# Side-chain replacements in a nanobody against a ubiquitin-like domain

Our starting design is a 126-residue nanobody: QVQLVESGGGLVQPGGSLRLSCAASGSTGIVIYNGWYRQAPGKQRELVAHITLVGRTNYADSVKGRFTISRDNAKNTVYLQMNSLKPEDTAVYYCNEASWSGSLDYGSITEPYTSWGQGTQVTVSS

Its target is a ubiquitin-like domain-containing protein from Didymodactylos carnosus: MALVDTAVYFDYSIKMIQLRPSDKLFDIENTLKNDLEVDMNVHHIQFFDNRVGKYVNLDENYFNGANELLLWSKNAIIELQVVSQQEQQQQQQGIDIIF

This is the structural model for those sequences.
């Protein structure tokens, strides 16, 4: 079972984690909550989907396991960013987020 | 290990332009992001711009619309195009590179390895 390298951009920092290929949204959320202390009540996970060339919101219907995210990733690394409601509003207005 | 060399700094009049370069050698992994930071005398080093593995760019509010970060992966070089320069942009500019080549156990967390250049002076003055 090959683990999946994942870069997580949150709060002006970048952390590297590994996911299992079968990890679903719930598993990823638990990892961010438990290991990075992300409050998932006020944050959303976005994934850089290379098929469309932009970050998209992850929900439970978007993918069926981290192996699919890896297939849709650039350079064999899943890229996630964790955004607050405020940051997401700024993205919709075309305002850049500073890491 | 990784060595980063900045160049392109200098003295320029307000409203002028400069292009900084950051050439990397010795990289041994996947580059997760590259960044430009600056430090004025008596101030903390601050982020100016960065570009991620997928090419997403982000800028400090003070430089948005005036500065552009870019990367030439074939040359392992990152650029900062600085237009409409102001005296407030006077600082030593540093580039960095964050790379990943590690192997983690499941559930482990780490930061990518970050390397810094030595800096190049930018002075915006009449």
């Amino acid at each position: 079972m090959a683990l999946v390298d994942t870069a997580v951009y949150f709060d002006y920092s970048i952390k590297m984690i590994q996911l299992r290929p079968s990890d679903k949204l719930f598993d990823i959320e638990n990892t961010l909550k438990n290991d990075l202390e992300v409050d998932m009540n006020v944050h959303h996970i976005q994934f850089f989907d290379n098929r469309v060339g932009k970050y998209v919101n992850l929900d439970e219907n978007y993918f069926n396991g981290a192996n699919e995210l890896l297939l849709w990733s650039k350079n064999a690394i899943i890229e996630l960013q964790v955004v607050s409601q405020q940051e997401q509003q700024q993205q919709q207005q075309g305002i850049d987020i500073i890491f | 290990q990784v060595q980063l060399v900045e160049s392109g700094g200098g003295l320029v009049q307000p409203g002028g332009s400069l292009r900084l370069s950051c050439a990397a050698s010795g990289s041994t992994g996947i580059v997760i992001y590259n960044g430009w930071y600056r430090q004025a005398p008596g101030k903390q080093r601050e982020l100016v711009a960065h570009i991620t593995l997928v090419g997403r760019t982000n800028y400090a509010d003070s430089v948005k619309g005036r500065f552009t970060i870019s990367r030439d992966n074939a040359k392992n070089t990152v650029y900062l195009q600085m237009n409409s320069l102001k005296p407030e942009d006077t600082a030593v500019y540093y580039c960095n590179e964050a790379s990943w080549s590690g192997s983690l156990d499941y559930g482990s967390i780490t930061e990518p390895y970050t390397s810094w250049g030595q800096g190049t002076q930018v002075t915006v003055s009449s």

Every structure and outcome here is a computer prediction, untested by experiment. Numbering runs sequentially along each chain, not by an antibody scheme.

The binder's CDR1 loop rests on target I14, M16 and I77, while CDR2 covers a patch including target Y9, F48, N75 and E79. CDR3 lies along target I14 to R20, with a salt bridge from binder E111 to target K15.

1. In CDR3, A98 has no steady contact and D105 grazes target L3 and Q18. Do A98I and D105Q make a stronger or weaker predicted binder? Stronger, so this becomes the parent sequence, the one we build on. Binder I98 reaches target I14, Q105 brushes target Q18, and binder L47 and H50 meet the target's own I98. Added hydrophobic contact may help, but neither replacement is tested alone.

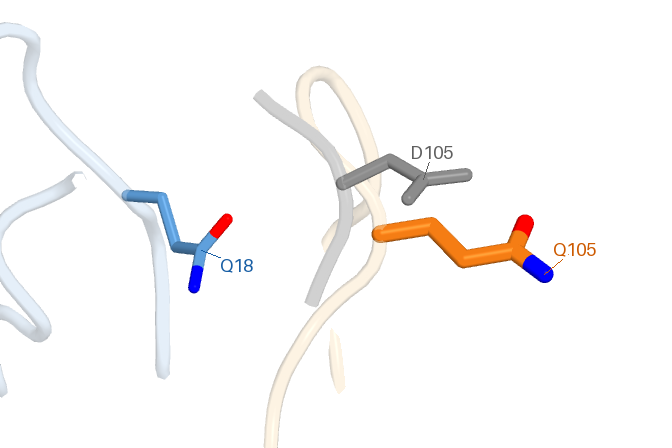
D105Q beside target Q18, with the old side chain gray, the new one orange and target residues blue. Each close-up shows one of several predicted models, with close polar atoms joined by dashes; the text goes by what most predictions agree on, which may be fewer bonds.

2. Binder T110 shares a backbone hydrogen bond with target M16. Is the T110I design predicted to bind more tightly than the parent sequence? No, less tightly, so T110 stays. That bond survives, but those from binder Y59 and K64 to target D96 and G94 disappear. The local contacts do not explain why.

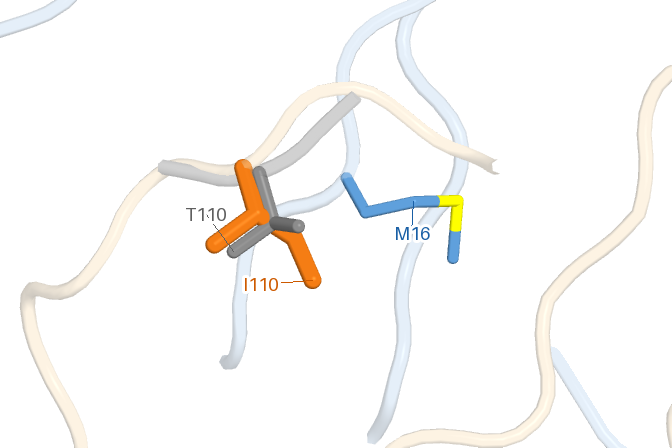
T110I beside target M16.

3. Binder T52, in CDR2, rests against target Y9, and binder I98 against target I14. What happens to predicted binding with T52S and I98V? It weakens, and we keep neither. S52 only grazes target E79, and V98 hardly reaches target I14. Each side chain loses a carbon, which probably loosens the fit.

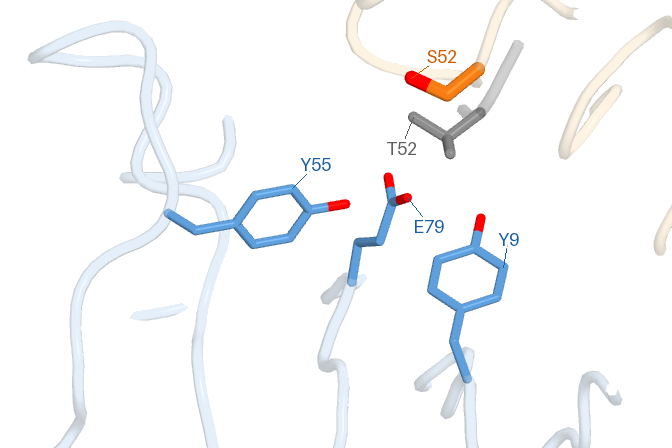
T52S with target Y9, Y55 and E79.

4. In CDR2, L53 touches target N75, I77 and E79. Is L53Y expected to make a stronger or weaker binder? Stronger, and it joins the parent sequence. Y53 still lies against target N75 and I77 and keeps the hydrogen bond from its backbone to target E79, while binder Y106 gains one to target D23. A ring with a polar tip may suit this partly polar patch.

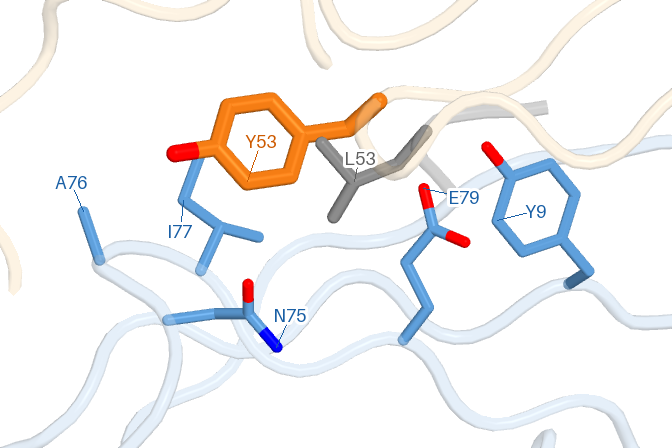
L53Y among target Y9, N75, A76, I77 and E79.

5. In CDR3, L104 lies across target M16, I17 and Q18. Does L104M tighten the modelled binding? No, it is about as tight, and L104 stays. Methionine retains only target Q18, suggesting that the other contacts contribute little.

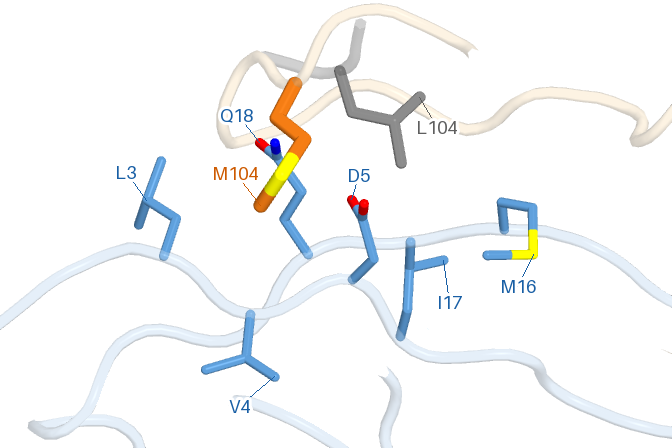
L104M near target M16, I17 and Q18.

6. Binder Y53 covers target N75 and I77, while S108 in CDR3 skims target M16, I17 and Q18. What do Y53V and S108N do to predicted binding? It gets weaker, so both are dropped. V53 holds only target I77, and the backbone bonds from binder positions 53 and 54 to target E79 vanish. N108 skims the same residues as before, so valine is the likelier cause, though it is not isolated.

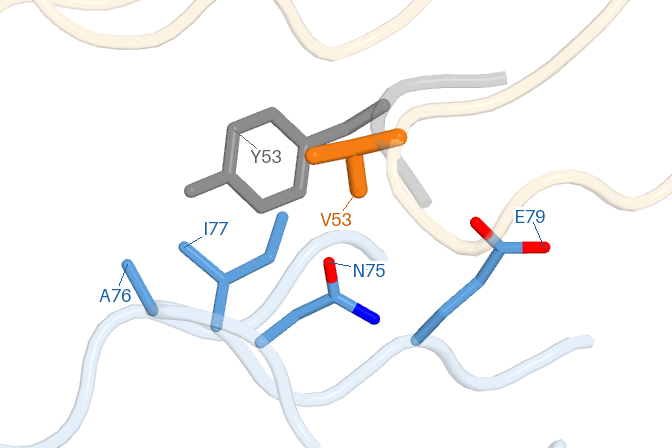
Y53V with target N75, A76, I77 and E79.

7. In CDR2, V54 touches target E79 and bonds to it through the binder backbone. Is the V54L design a stronger or weaker predicted binder? Stronger, and we carry it forward. Leucine preserves both interactions and adds target N75, plausibly because it reaches farther.

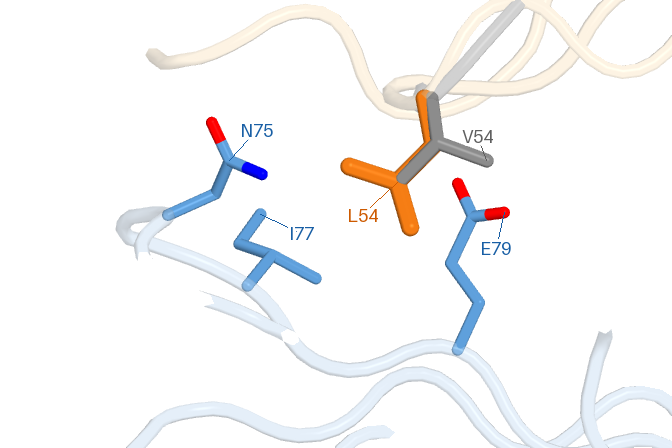
V54L with target N75, I77 and E79.

8. In CDR3, Y106 sits on target L3, Q18 and R20, hydrogen-bonding to the last, and E111 pairs with target K15. Do Y106L and E111P give tighter predicted binding? No, far weaker, and the parent sequence stands. The design cannot be placed reliably, so we have no new contacts to read. Losing two polar links while proline constrains the loop could be responsible.

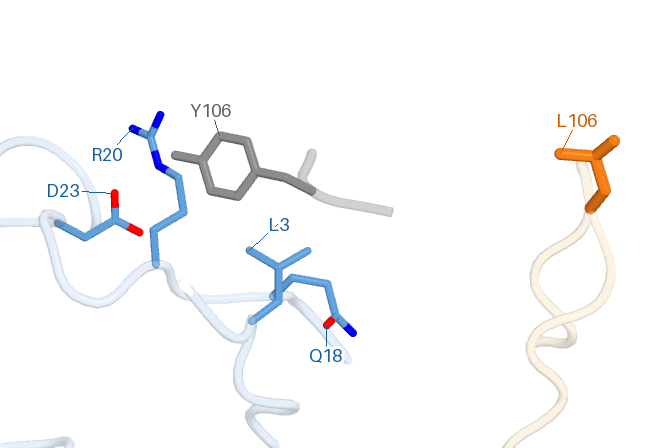
Y106L, laid onto the earlier design's pose, with target L3, Q18, R20 and D23.

9. Binder L54 contacts target N75 and E79, and binder I98 contacts target I14. What happens to computed binding with L54I and I98V? It falls sharply, and neither is kept. I54 meets target F48 instead, losing the bond to target E79, and V98 has no steady partner. Branching next to the backbone may suit position 54 poorly, as valine also trails leucine, but I98V may share the blame.

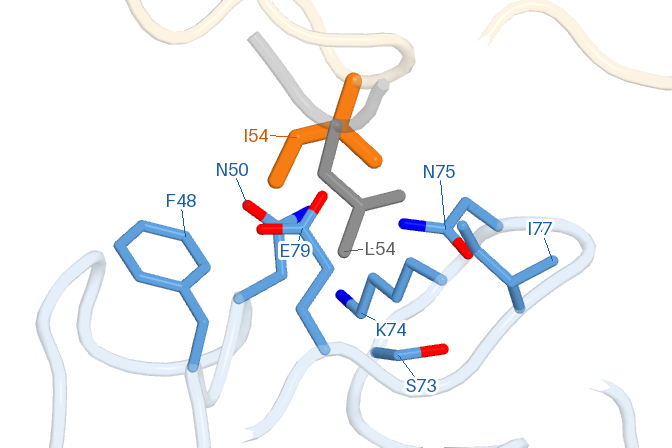
L54I near target F48, N75, I77 and E79.

10. In CDR1, Y33 leans on target Y9 and I14 and hydrogen-bonds to the backbone of target F99. Does Y33W make the modelled binder stronger or weaker? Weaker, so tyrosine stays. Tryptophan touches all three residues, but both it and binder H50 now lack the bond to target F99. Extra bulk apparently fails to make up for the missing hydroxyl.

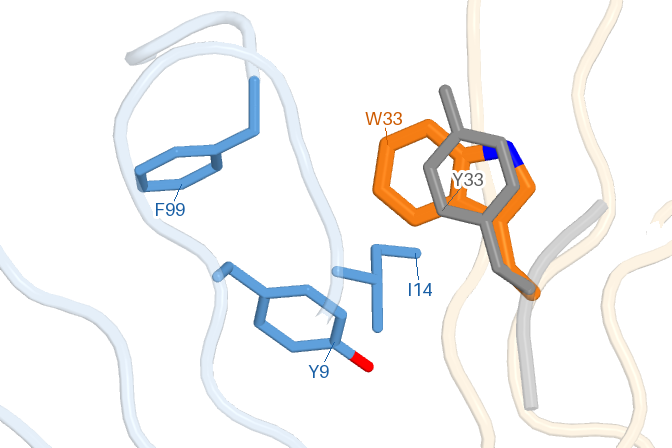
Y33W with target Y9, I14 and F99.

11. In CDR3, S103 brushes target Q18 and P112 rests on target I14 and M16. Should we expect tighter binding from S103Y and P112T? No, the prediction is far weaker, and we discard both. No reliable pose emerges. Proline's ring may be needed to shape the loop, or tyrosine may crowd it.

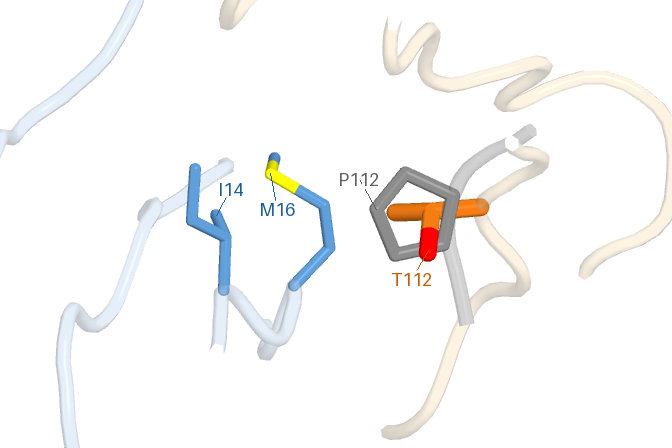
P112T beside target I14 and M16.

12. Binder Y106 still engages target L3, Q18 and R20, while its neighbour G107 has no steady contact. What happens to predicted binding with Y106E and G107F? It improves, and both enter the parent sequence. The pose shifts: E106 forms a salt bridge with target K15, F107 pairs backbone to backbone with target I14, and binder R56 bonds to target N50. Charge pairing and a new alignment along the target strand seem to outweigh the lost bonds from binder Y33 and H50 to target F99. Any credit belongs to the two replacements together.

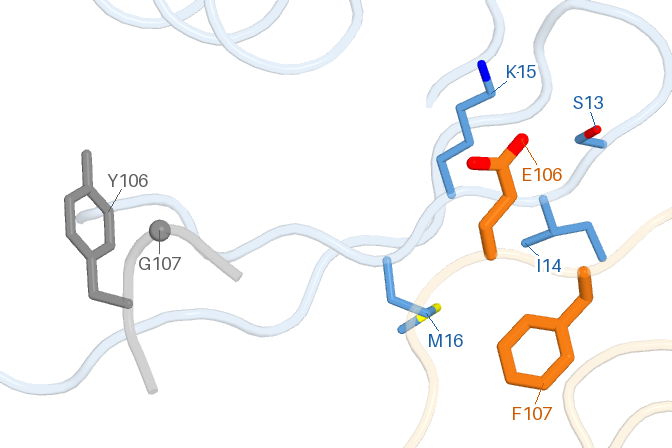
Y106E and G107F with target S13, I14, K15 and M16, the old binder laid onto the new pose.

13. Binder Y53 now rests on target I77, its backbone bonded to target E79, and binder S108 grazes target Y12 and S13. Do Y53W and S108H make a stronger or weaker predicted binder? Weaker, so neither stays. W53 adds target A76, and H108 hydrogen-bonds to target S13, although binder N58 loses its bond to target I97. With contacts mostly gained, the reason is unclear.

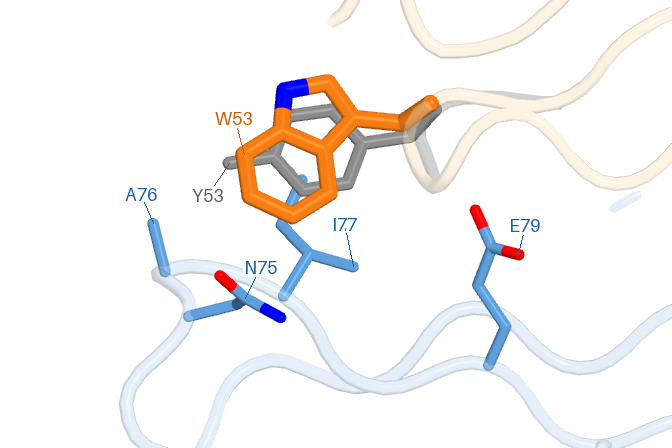
Y53W with target N75, A76, I77 and E79.

14. Binder F107 meets target I14 through a backbone hydrogen bond. Is the F107K design computed to bind more tightly? No, less tightly, and F107 remains. The pose shifts, K107 lands on target Q18, and the backbone bonds to target I14 and M16 disappear. Phenylalanine may favor the extended loop shape that allows this pairing.

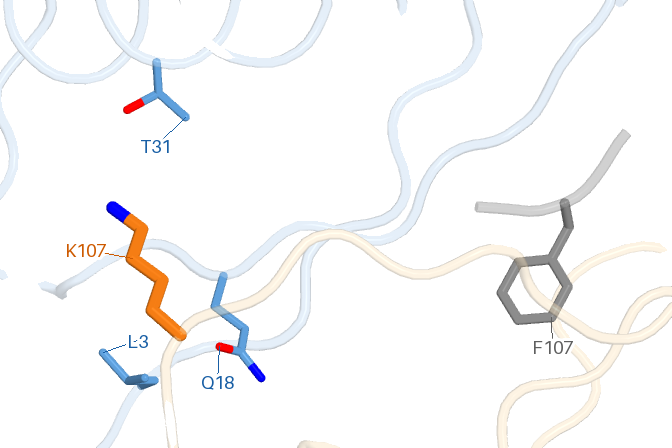
F107K with target L3, Q18 and T31, the old binder laid onto the new pose.

15. Binder Y33 covers target Y9 and I14, and binder E106 pairs with target K15. What becomes of predicted binding with Y33G and E106G? It gets much weaker, and we keep the parent sequence. In a shifted pose, G33 scarcely reaches target I14 and G106 holds nothing steadily. Removing a ring and a charge while adding flexibility probably unseats the loops.

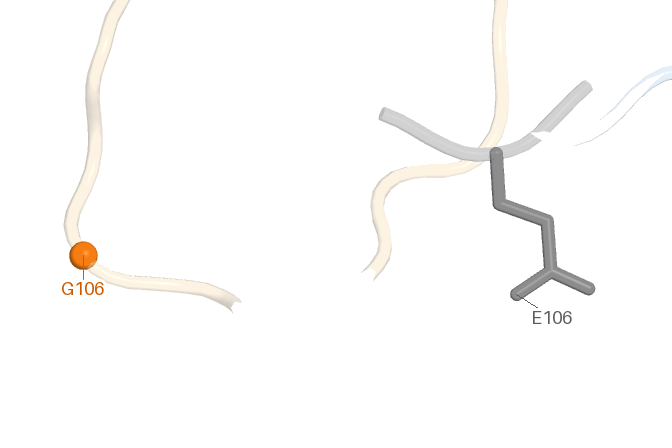
E106G, the old binder laid onto the new pose, with no target residue close enough to draw.

16. In CDR3, I109 nestles among target Y9, Y12, S13 and I14, sharing a backbone bond with target Y12. Is the I109L design a stronger or weaker predicted binder? Neither, it is about on par, so I109 stays. Leucine keeps those contacts and adds target F99, suggesting that the site accepts either shape.

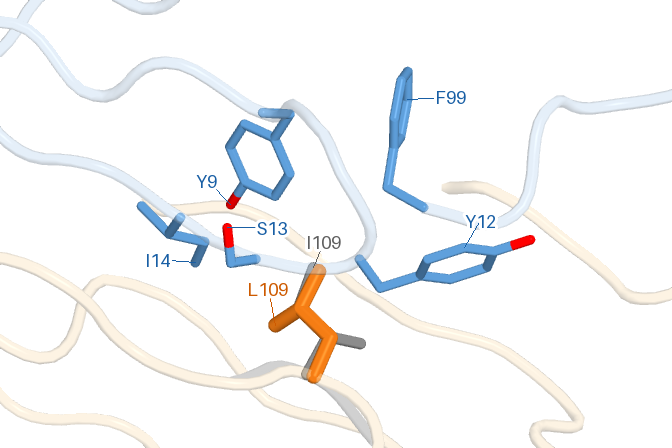
I109L among target Y9, Y12, S13, I14 and F99.

The best overall is design 12, carrying L53Y, V54L, A98I, D105Q, Y106E and G107F. It is predicted to bind far better than the start, with a confidently modelled interface.

Its sequence is: QVQLVESGGGLVQPGGSLRLSCAASGSTGIVIYNGWYRQAPGKQRELVAHITYLGRTNYADSVKGRFTISRDNAKNTVYLQMNSLKPEDTAVYYCNEISWSGSLQEFSITEPYTSWGQGTQVTVSS

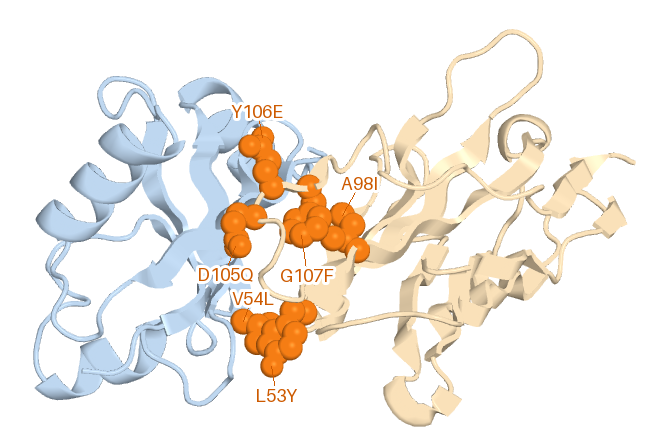
The final complex, target pale blue and binder pale orange, with side chains that differ from the start as orange spheres.

So what does this target want? In CDR2, the predictions favor tyrosine at 53 against target I77 and leucine at 54 against target N75, with both backbones and binder T52 hydrogen-bonded to target E79. Over target Y9 and I14, they favor tyrosine rather than tryptophan at binder position 33, and accept isoleucine or leucine at 109. Binder L47, N58, Y59 and K64 hold the target's tail, though none is varied here.

In CDR3, the predictions favor backbone pairing of binder 105, 107 and 109 with target M16, I14 and Y12, with an acidic residue at 106 facing target K15 and phenylalanine rather than lysine at 107. Binder I98 is retained, though it has no steady contact in the final pose. They disfavor isoleucine at binder 110 in the earlier pose. On the less certain evidence of paired replacements, they also disfavor shrinking binder 52 and 98, valine or tryptophan at 53, isoleucine at 54, glycine at 33 and 106, and adding proline at 111 or removing it at 112. Extra contacts alone do not ensure better predicted binding.